The target is riboflavin synthase from Pyramidobacter, possibly a single domain of it.

Target sequence: MFTGLVEAVGTIVSVSRRGDVTVFRVGSPFAGELKRGESVAVSGVCTTVTECDGVSFAVELTGETMSVSRFSFVTAGERVNLERALPADGRLDGHFVAGHVDGTALVMSLRRGRHAAELWLNLPPELTRYVVRKGSLCVDGVSLTVAAVEGNACSAAVIPETLARTTLGTLAAGKRVNVETDLIARYVEKLMGLEAPRGSSEASGTLTREKLAQMGW

Starting minibinder sequence: SGGSSAELREELKNIIIKIVKANKVKVKTKEEARDLFFKLQGKTIKGMTEEMSILLFEVFLEAIKEVQQ

The two are predicted to dock like this:
């Protein structure tokens, strides 16, 4: 389980095929802390460490993972976002991220402003329905809040710290990024469509402590 | 059949059970349950309507009861 809070930026050292899998060697600032069998999200893809040498680690990606992620286009020298799986006593500070990439999005623009950059993405139509204003979206392993949705495009504000500490600061039009939509949001939306007809209050916010107290909680 | 309301509700409950267990918080009181729910709601379901939040809370309570058994 991951949070979408990137710990470090790594570099792809090598890419090689071994039978039915593709082996990626990743240079990492925390490689010396890794052990075989640990889970690491690599730009949002959940991987298992197969080898480590103190400065890098190796992972194997299946053909399926290659086909749905941007890793079919990745070569040595490219940078990736890294997050280690939550430890048993870890806290969920971002949102729930499975590390199961749903597909890729095309970067339309990254426009820098006074306080944040505005990242615009074009998503596959089948994923766009799960992207909602103010909802969560994991982009190359980075948890972002959706600011706007326009057709198959969406935007998110990216603060300067996130630009500096992740690969998002180097995005440009035409780049592809891994996307994972919010799994809980998808289930809640589907349930609302089945259990109650559309008719929600658009001005309503999420539950508050006051509302829960009124419900006996 | 497949994709029924009951099946989707069970799947969502199981996801929430995983999150509750991953937080390692013993949920013994209503205060502890509220705190965990707001952490879940604030991290995962930004932009939800009140109706969606109530549905999530109901499934969350089912998950908590199951974890505590």
């Amino acid at each position: 389980m991951f949070t979408g809070l990137v710990e470090a930026v790594g570099t792809i050292v090598s890419v090689s095929r071994r039978g039915d899998v593709t082996v990626f060697r990743v240079g990492s600032p925390f490689a010396g802390e890794l052990k075989r069998g640990e889970s690491v999200a690599v730009s949002g893809v959940c991987t298992t460490v197969t080898e480590c040498d103190g400065v890098s680690f190796a992972v194997e990606l299946t053909g399926e993972t290659m086909s749905v992620s941007r890793f079919s286009f990745v070569t040595a020298g490219e940078r990736v976002n890294l997050e280690r799986a939550l430890p048993a006593d870890g806290r969920l500070d971002g949102h729930f991220v499975a590390g199961h990439v749903d597909g890729t999005a095309l970067v339309m623009s990254l426009r820098r402003g006074r306080h944040a950059a505005e990242l615009w993405l074009n998503l596959p139509p089948e994923l766009t329905r799960y992207v909602v204003r103010k909802g969560s979206l994991c982009v190359d392993g980075v948890s972002l809040t959706v600011a706007a949705v326009e057709g198959n495009a969406c935007s998110a504000a990216v603060i300067p710290e996130t630009l500096a500490r992740t690969t998002l600061g180097t995005l440009a039009a035409g780049k592809r990024v891994n996307v994972e939509t919010d799994l809980i949001a998808r289930y809640v939306e589907k349930l609302m469509g089945l259990e109650a007809p559309r008719g929600s209050s658009e001005a309503s916010g999420t539950l508050t402590r006051e509302k829960l107290a009124q419900m006996g909680w | 059949s497949g994709g029924s309301s009951a099946e989707l509700r069970e799947e969502l409950k199981n996801i929430i059970i995983k999150i509750v267990k991953a937080n390692k918080v013993k949920v013994k009181t209503k205060e502890e349950a509220r705190d965990l729910f707001f952490k879940l709601q604030g991290k995962t379901i930004k932009g939800m309507t009140e109706e969606m939040s109530i549905l999530l809370f109901e499934v969350f309570l089912e998950a908590i009861k199951e974890v505590q058994q």

All structures and binding effects described here come from computation rather than measurement.

The first trial introduces L8W and F57M, and predicted affinity for the target falls sharply. In the starting design, the binder's Leu8 (first helix) lies against the target's helical Tyr187, Lys190 and Leu191, while its Phe57 (third helix) meets the target's Leu207, Leu212 and Trp217. The variant cannot be placed reliably on the target. Tryptophan may crowd the first site, or methionine may support the second less well than a ring. The starting design remains the incumbent, the best design so far.

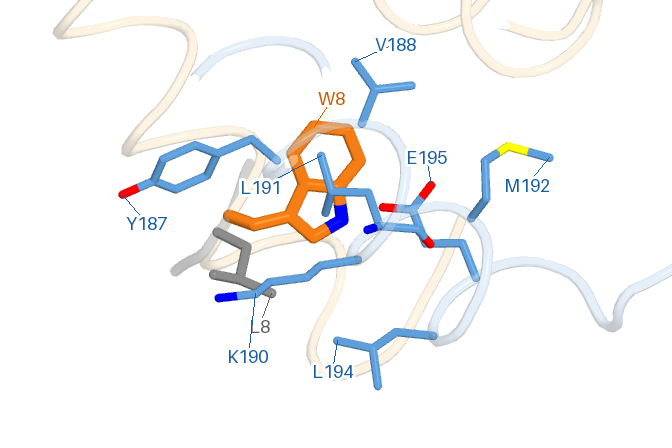
L8W, overlaid on the earlier pose near the target's Tyr187, Lys190 and Leu191, with the old side chain gray, the new one orange and target residues blue. Each close-up shows one of several predicted models, with close polar atoms joined by dashes; only those that persist from model to model count as bonds in the text.

According to the prediction, K24I and R34E make the binder no better or worse at holding the target. The binder's Lys24, in a loop, only grazes the target's Asp89, and isoleucine finds no lasting partner. In the second helix, Glu34 turns a like-charge encounter with the target's Arg209 into a salt bridge, but gives up the arginine's contact and backbone hydrogen bond with the target's Trp217. These effects may cancel, and neither substitution is kept.

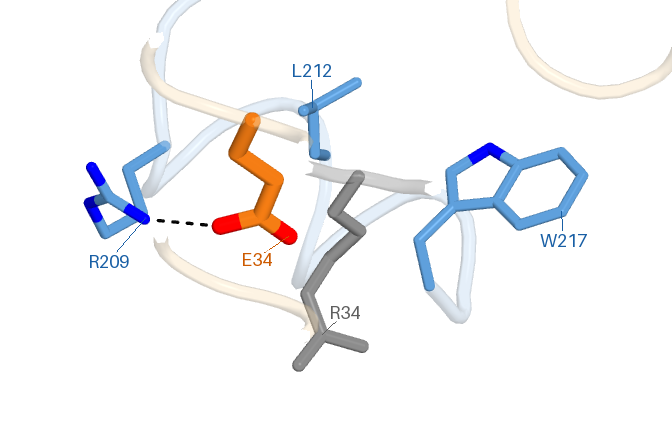
R34E beside the target's Arg209, Leu212 and Trp217.

The variant carrying T49I and L56F has a predicted affinity similar to the incumbent's. The binder's loop position 49 skims the target near Gly205 with either side chain. In the third helix, Phe56 retains the leucine's contact with the target's Val188 and also reaches Ile184, while a few contacts elsewhere lapse. A larger nonpolar residue seems tolerated here, but the pair is not adopted.

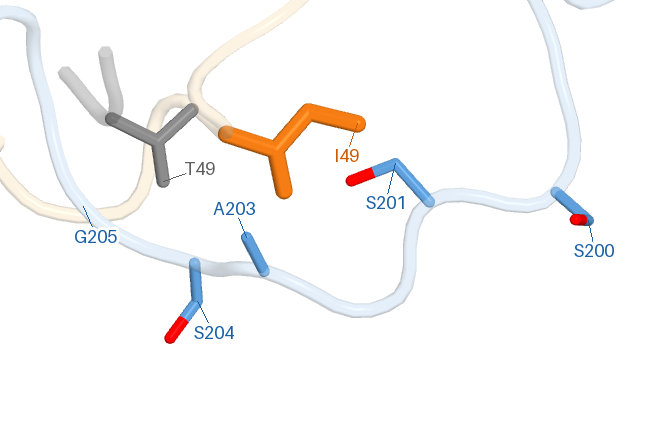
T49I near the target's Ala203, Ser204 and Gly205.

Taken together, E11F and K24R appear to disfavor binding strongly in the prediction. The binder's Glu11, in the first helix, rests against the target's Tyr187 and hydrogen-bonds to it, which phenylalanine's side chain cannot do. No dependable pose emerges for the variant. Since K24R conserves charge at a peripheral position, E11F is the likelier cause, although it is not tested alone. The incumbent stands.

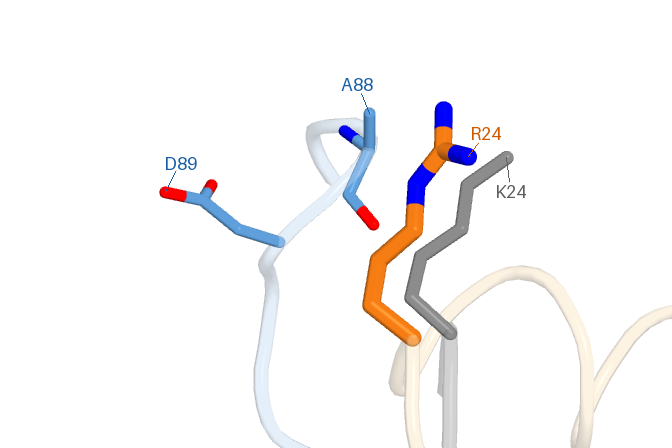
K24R near the target's Ala88 and Asp89.

Predicted affinity after L8D and Q41F is greatly improved. The binder's Asp8 keeps the leucine's contacts with the target's Tyr187, Lys190 and Leu191, and adds a salt bridge to Lys190. In the second helix, Gln41 had hydrogen-bonded to the target's Thr206 and the backbone of Leu207, whereas Phe41 settles against Ile184. Charge pairing and added nonpolar burial are both plausible benefits, and the trial cannot separate them. This variant becomes the incumbent.

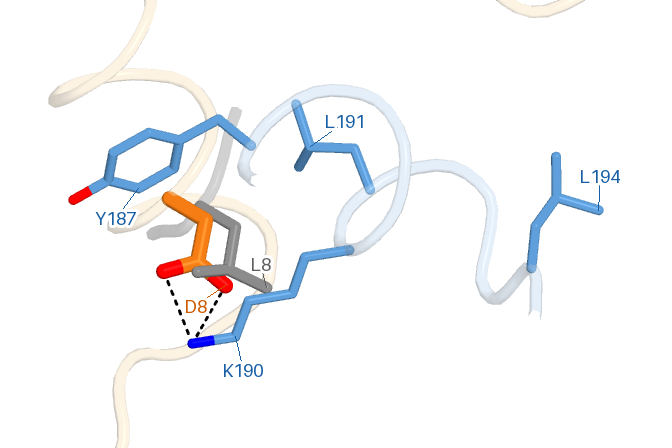
L8D with the target's Tyr187, Lys190, Leu191 and Leu194.

With K39R and L55F, the prediction makes the binder better at holding the target. In the binder's third helix, Leu55 touches the target's Leu191 and Met192, and the broader Phe55 extends this to Val188. In the second helix, Arg39 leaves the lysine's contact with the target's Arg91 and only brushes Gly90 and Leu92, while the binder's Leu40 gains contact with Leu92. Fuller coverage of the nonpolar helix face may explain the gain, though either substitution could contribute. Both pass into the new incumbent.

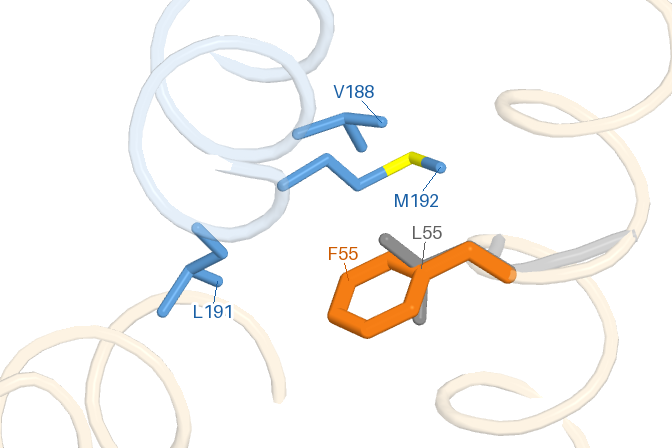
L55F against the target's Val188, Leu191 and Met192.

Relative to that incumbent, the variant with R39W and L61I has lower predicted affinity. The binder's Trp39 lies against the target's Arg91, replacing the arginine's marginal contacts. Position 61, in the third helix, touches the target's Trp217 as either leucine or isoleucine. The contacts do not explain the decline, although isoleucine's branching near the backbone generally suits helices less well. Both substitutions are discarded.

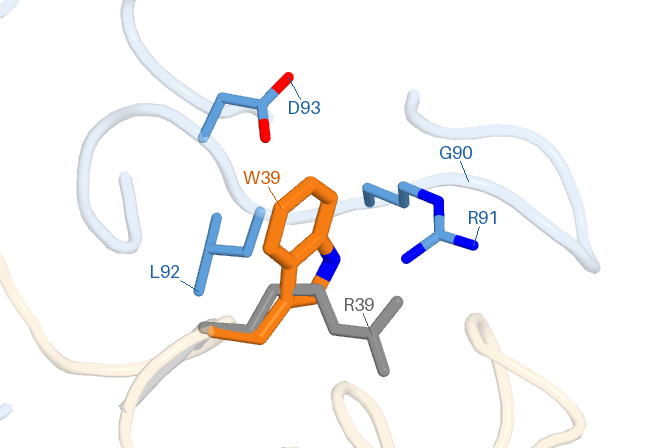
R39W beside the target's Gly90, Arg91, Leu92 and Asp93.

As a pair, A22E and L36Q appear neutral for predicted binding. The binder's Ala22, late in the first helix, scarcely reaches the target, whereas Glu22 contacts the target's Met1 and hydrogen-bonds to its backbone. Position 36 has no persistent partner before or after. The new bond may be too exposed to add much, or may be offset by lost nonpolar contacts, including that of the binder's Ile15 with the target's Ile184. The incumbent is retained.

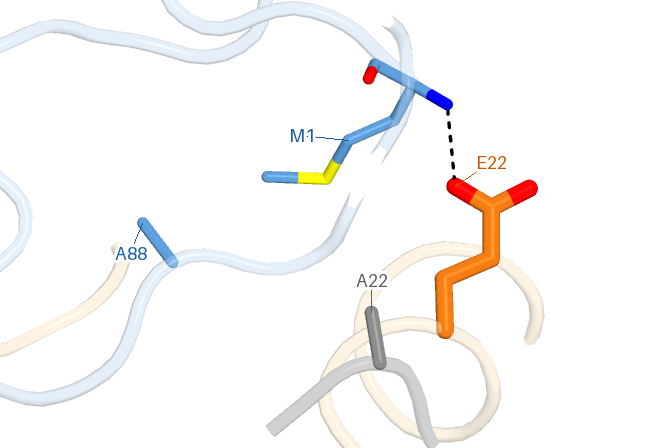
A22E near the target's Met1 and Ala88.

Predicted affinity after D8T and L56R is greatly reduced, and the variant has no trustworthy bound arrangement. Threonine at binder position 8 cannot form the aspartate's salt bridge with the target's Lys190. Arginine at position 56 introduces a charge where leucine meets the target's nonpolar Ile184 and Val188. Because the starting design binds in the model without that salt bridge, burying a charge may be the greater problem. Neither substitution is carried forward.

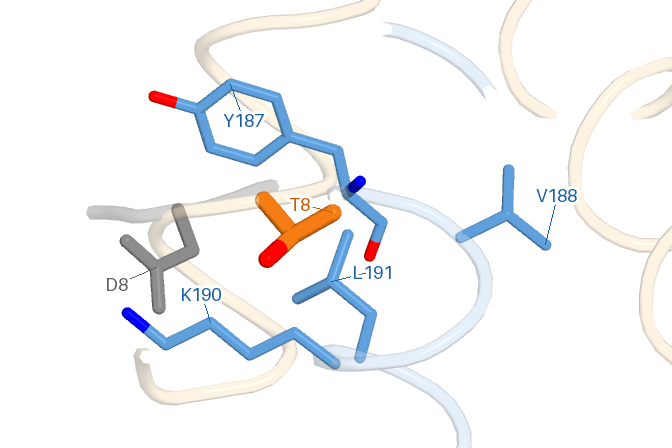
D8T, overlaid on the earlier pose near the target's Tyr187, Val188, Lys190 and Leu191.

The prediction finds that D8E and L40F leave the binder about as good at holding the target. The binder's Glu8 preserves the salt bridge to the target's Lys190 and the contact with Tyr187, though not that with Leu191. Phe40 touches the target's Leu92, as the leucine did. This suggests that either acidic residue can serve at position 8, and that extra bulk at position 40 adds little. The incumbent is unchanged.

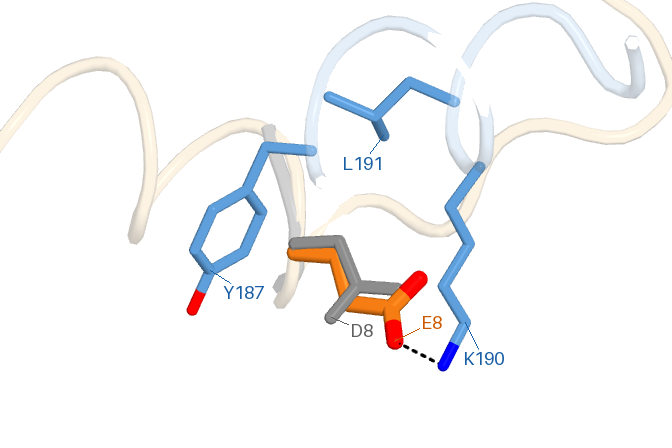
D8E with the target's Tyr187, Lys190 and Leu191.

The variant combining R9Q and I15T has a much lower predicted affinity than the incumbent. Both positions lie in the binder's first helix. Gln9 retains the arginine's contact with the target's Leu191. Ile15, however, spans the target's Phe96, Leu183, Ile184 and Tyr187, and the smaller Thr15 loses Leu183 and Tyr187. Underfilling this hydrophobic site while introducing a hydroxyl is the more likely cause, though R9Q also removes a charge. The pair is rejected.

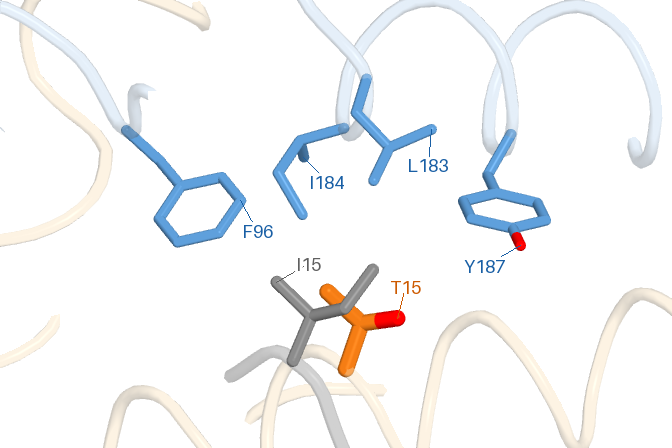
I15T among the target's Phe96, Leu183, Ile184 and Tyr187.

Taken together, K30F and F55T appear to disfavor binding in the model. In the binder's second helix, Phe30 still touches the target's Trp217 but lacks the lysine's hydrogen bond to the backbone of Gly216. Thr55 reaches only the target's Met192, abandoning Val188 and Leu191, and the binder's first helix also sheds contacts. The result is consistent with a preference for a large nonpolar residue at position 55, although the lost hydrogen bond may also matter. The incumbent stays.

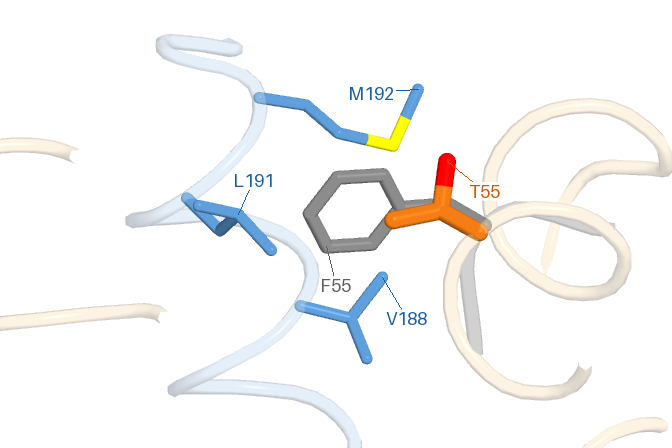
F55T beside the target's Val188, Leu191 and Met192.

After K30N and T44K, predicted affinity drops steeply. The binder's Asn30 keeps the lysine's interactions with the target's Gly216 and Trp217. Lys44, in the second helix, retains the threonine's contact with the target's Ile184 and adds a salt bridge to Asp182. These contacts alone would not suggest a loss. A long, charged side chain may be costly to accommodate beside Ile184, and the binder's Ile19, Ala33 and Leu40 do lose contacts. Neither substitution is retained.

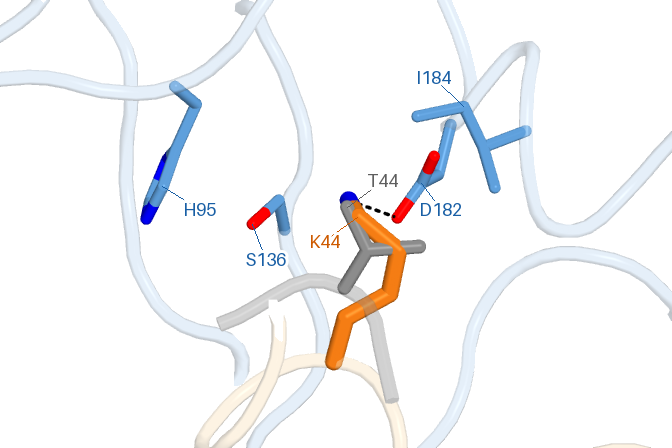
T44K near the target's His95, Ser136, Asp182 and Ile184.

According to the prediction, K43E and L61V make the binder worse at holding the target. In the incumbent's second helix, Lys43 touches the target's Gly94 and hydrogen-bonds to both the side chain and backbone of Ser143, on a strand. Glu43 keeps only the Gly94 contact, while Val61 still meets the target's Trp217. The lost hydrogen bonds offer one explanation, but this variant also shares a β-branched residue at position 61 with the weaker L61I variant. The incumbent is kept.

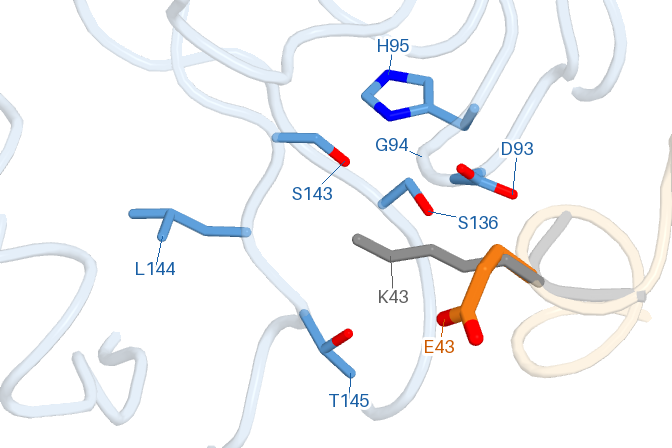
K43E near the target's Asp93, Gly94 and Ser143.

The variant with R34Y and F38V has a predicted affinity close to the incumbent's. The binder's Phe38, in the second helix, covers the target's Leu207, Thr208, Arg209 and Leu212, whereas Val38 makes no sustained contact. Tyr34 gives up the arginine's interactions with the target's Arg209 and Trp217, but keeps Leu212, gains Leu207 and hydrogen-bonds to the latter's backbone. One aromatic ring may therefore compensate for the removal of the other. The pair is not adopted.

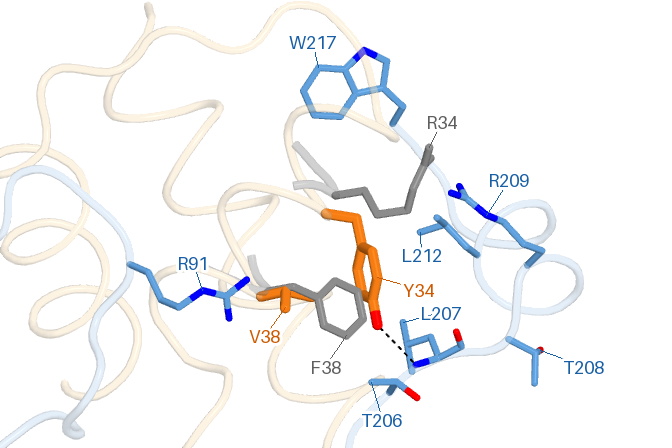
R34Y and F38V near the target's Leu207, Arg209, Leu212 and Trp217.

The best design overall is thus the starting sequence with L8D, K39R, Q41F and L55F. Its modelled interface is confident, and its predicted binding is far better than at the start.

Final sequence: SGGSSAEDREELKNIIIKIVKANKVKVKTKEEARDLFFRLFGKTIKGMTEEMSIFLFEVFLEAIKEVQQ

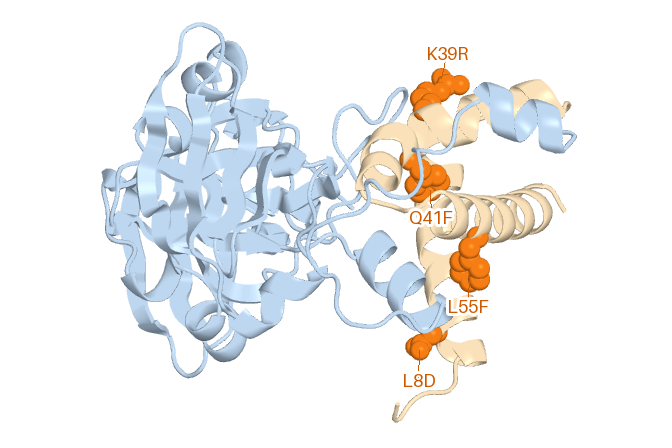
The whole final complex, with the target pale blue, the binder pale orange and side chains that differ from the start as orange spheres.

Because every substitution is tested with another, preferences at single positions remain inferences. The predictions favor a binder that covers the target's helix from Leu183 to Met192 with substantial nonpolar side chains: Leu12, Ile15, Phe41, Met52, Phe55 and leucine or phenylalanine at position 56. Alongside these, they favor an acidic residue at binder position 8, paired with the target's Lys190, and retention of Glu11 beside the target's Tyr187.

A second patch, around the target's Leu207, Leu212 and Trp217, is served by the binder's Phe57, Leu61 and Phe38, although the last appears dispensable when position 34 is tyrosine. The favored designs also keep Lys30 and Lys43, which hydrogen-bond to the target's Gly216 and Ser143, respectively.

The predictions argue against small polar residues at binder positions 15 and 55, positive charges at 44 and 56, an acid at 43 and β-branching at 61. They also counsel caution with bulky aromatics at 8, 11, 30 and 39, and with replacing Phe57. Added hydrogen bonds or salt bridges, as at positions 22, 34 and 44, bring no predicted gain in the pairs tested, so preserving the nonpolar fit appears to take priority.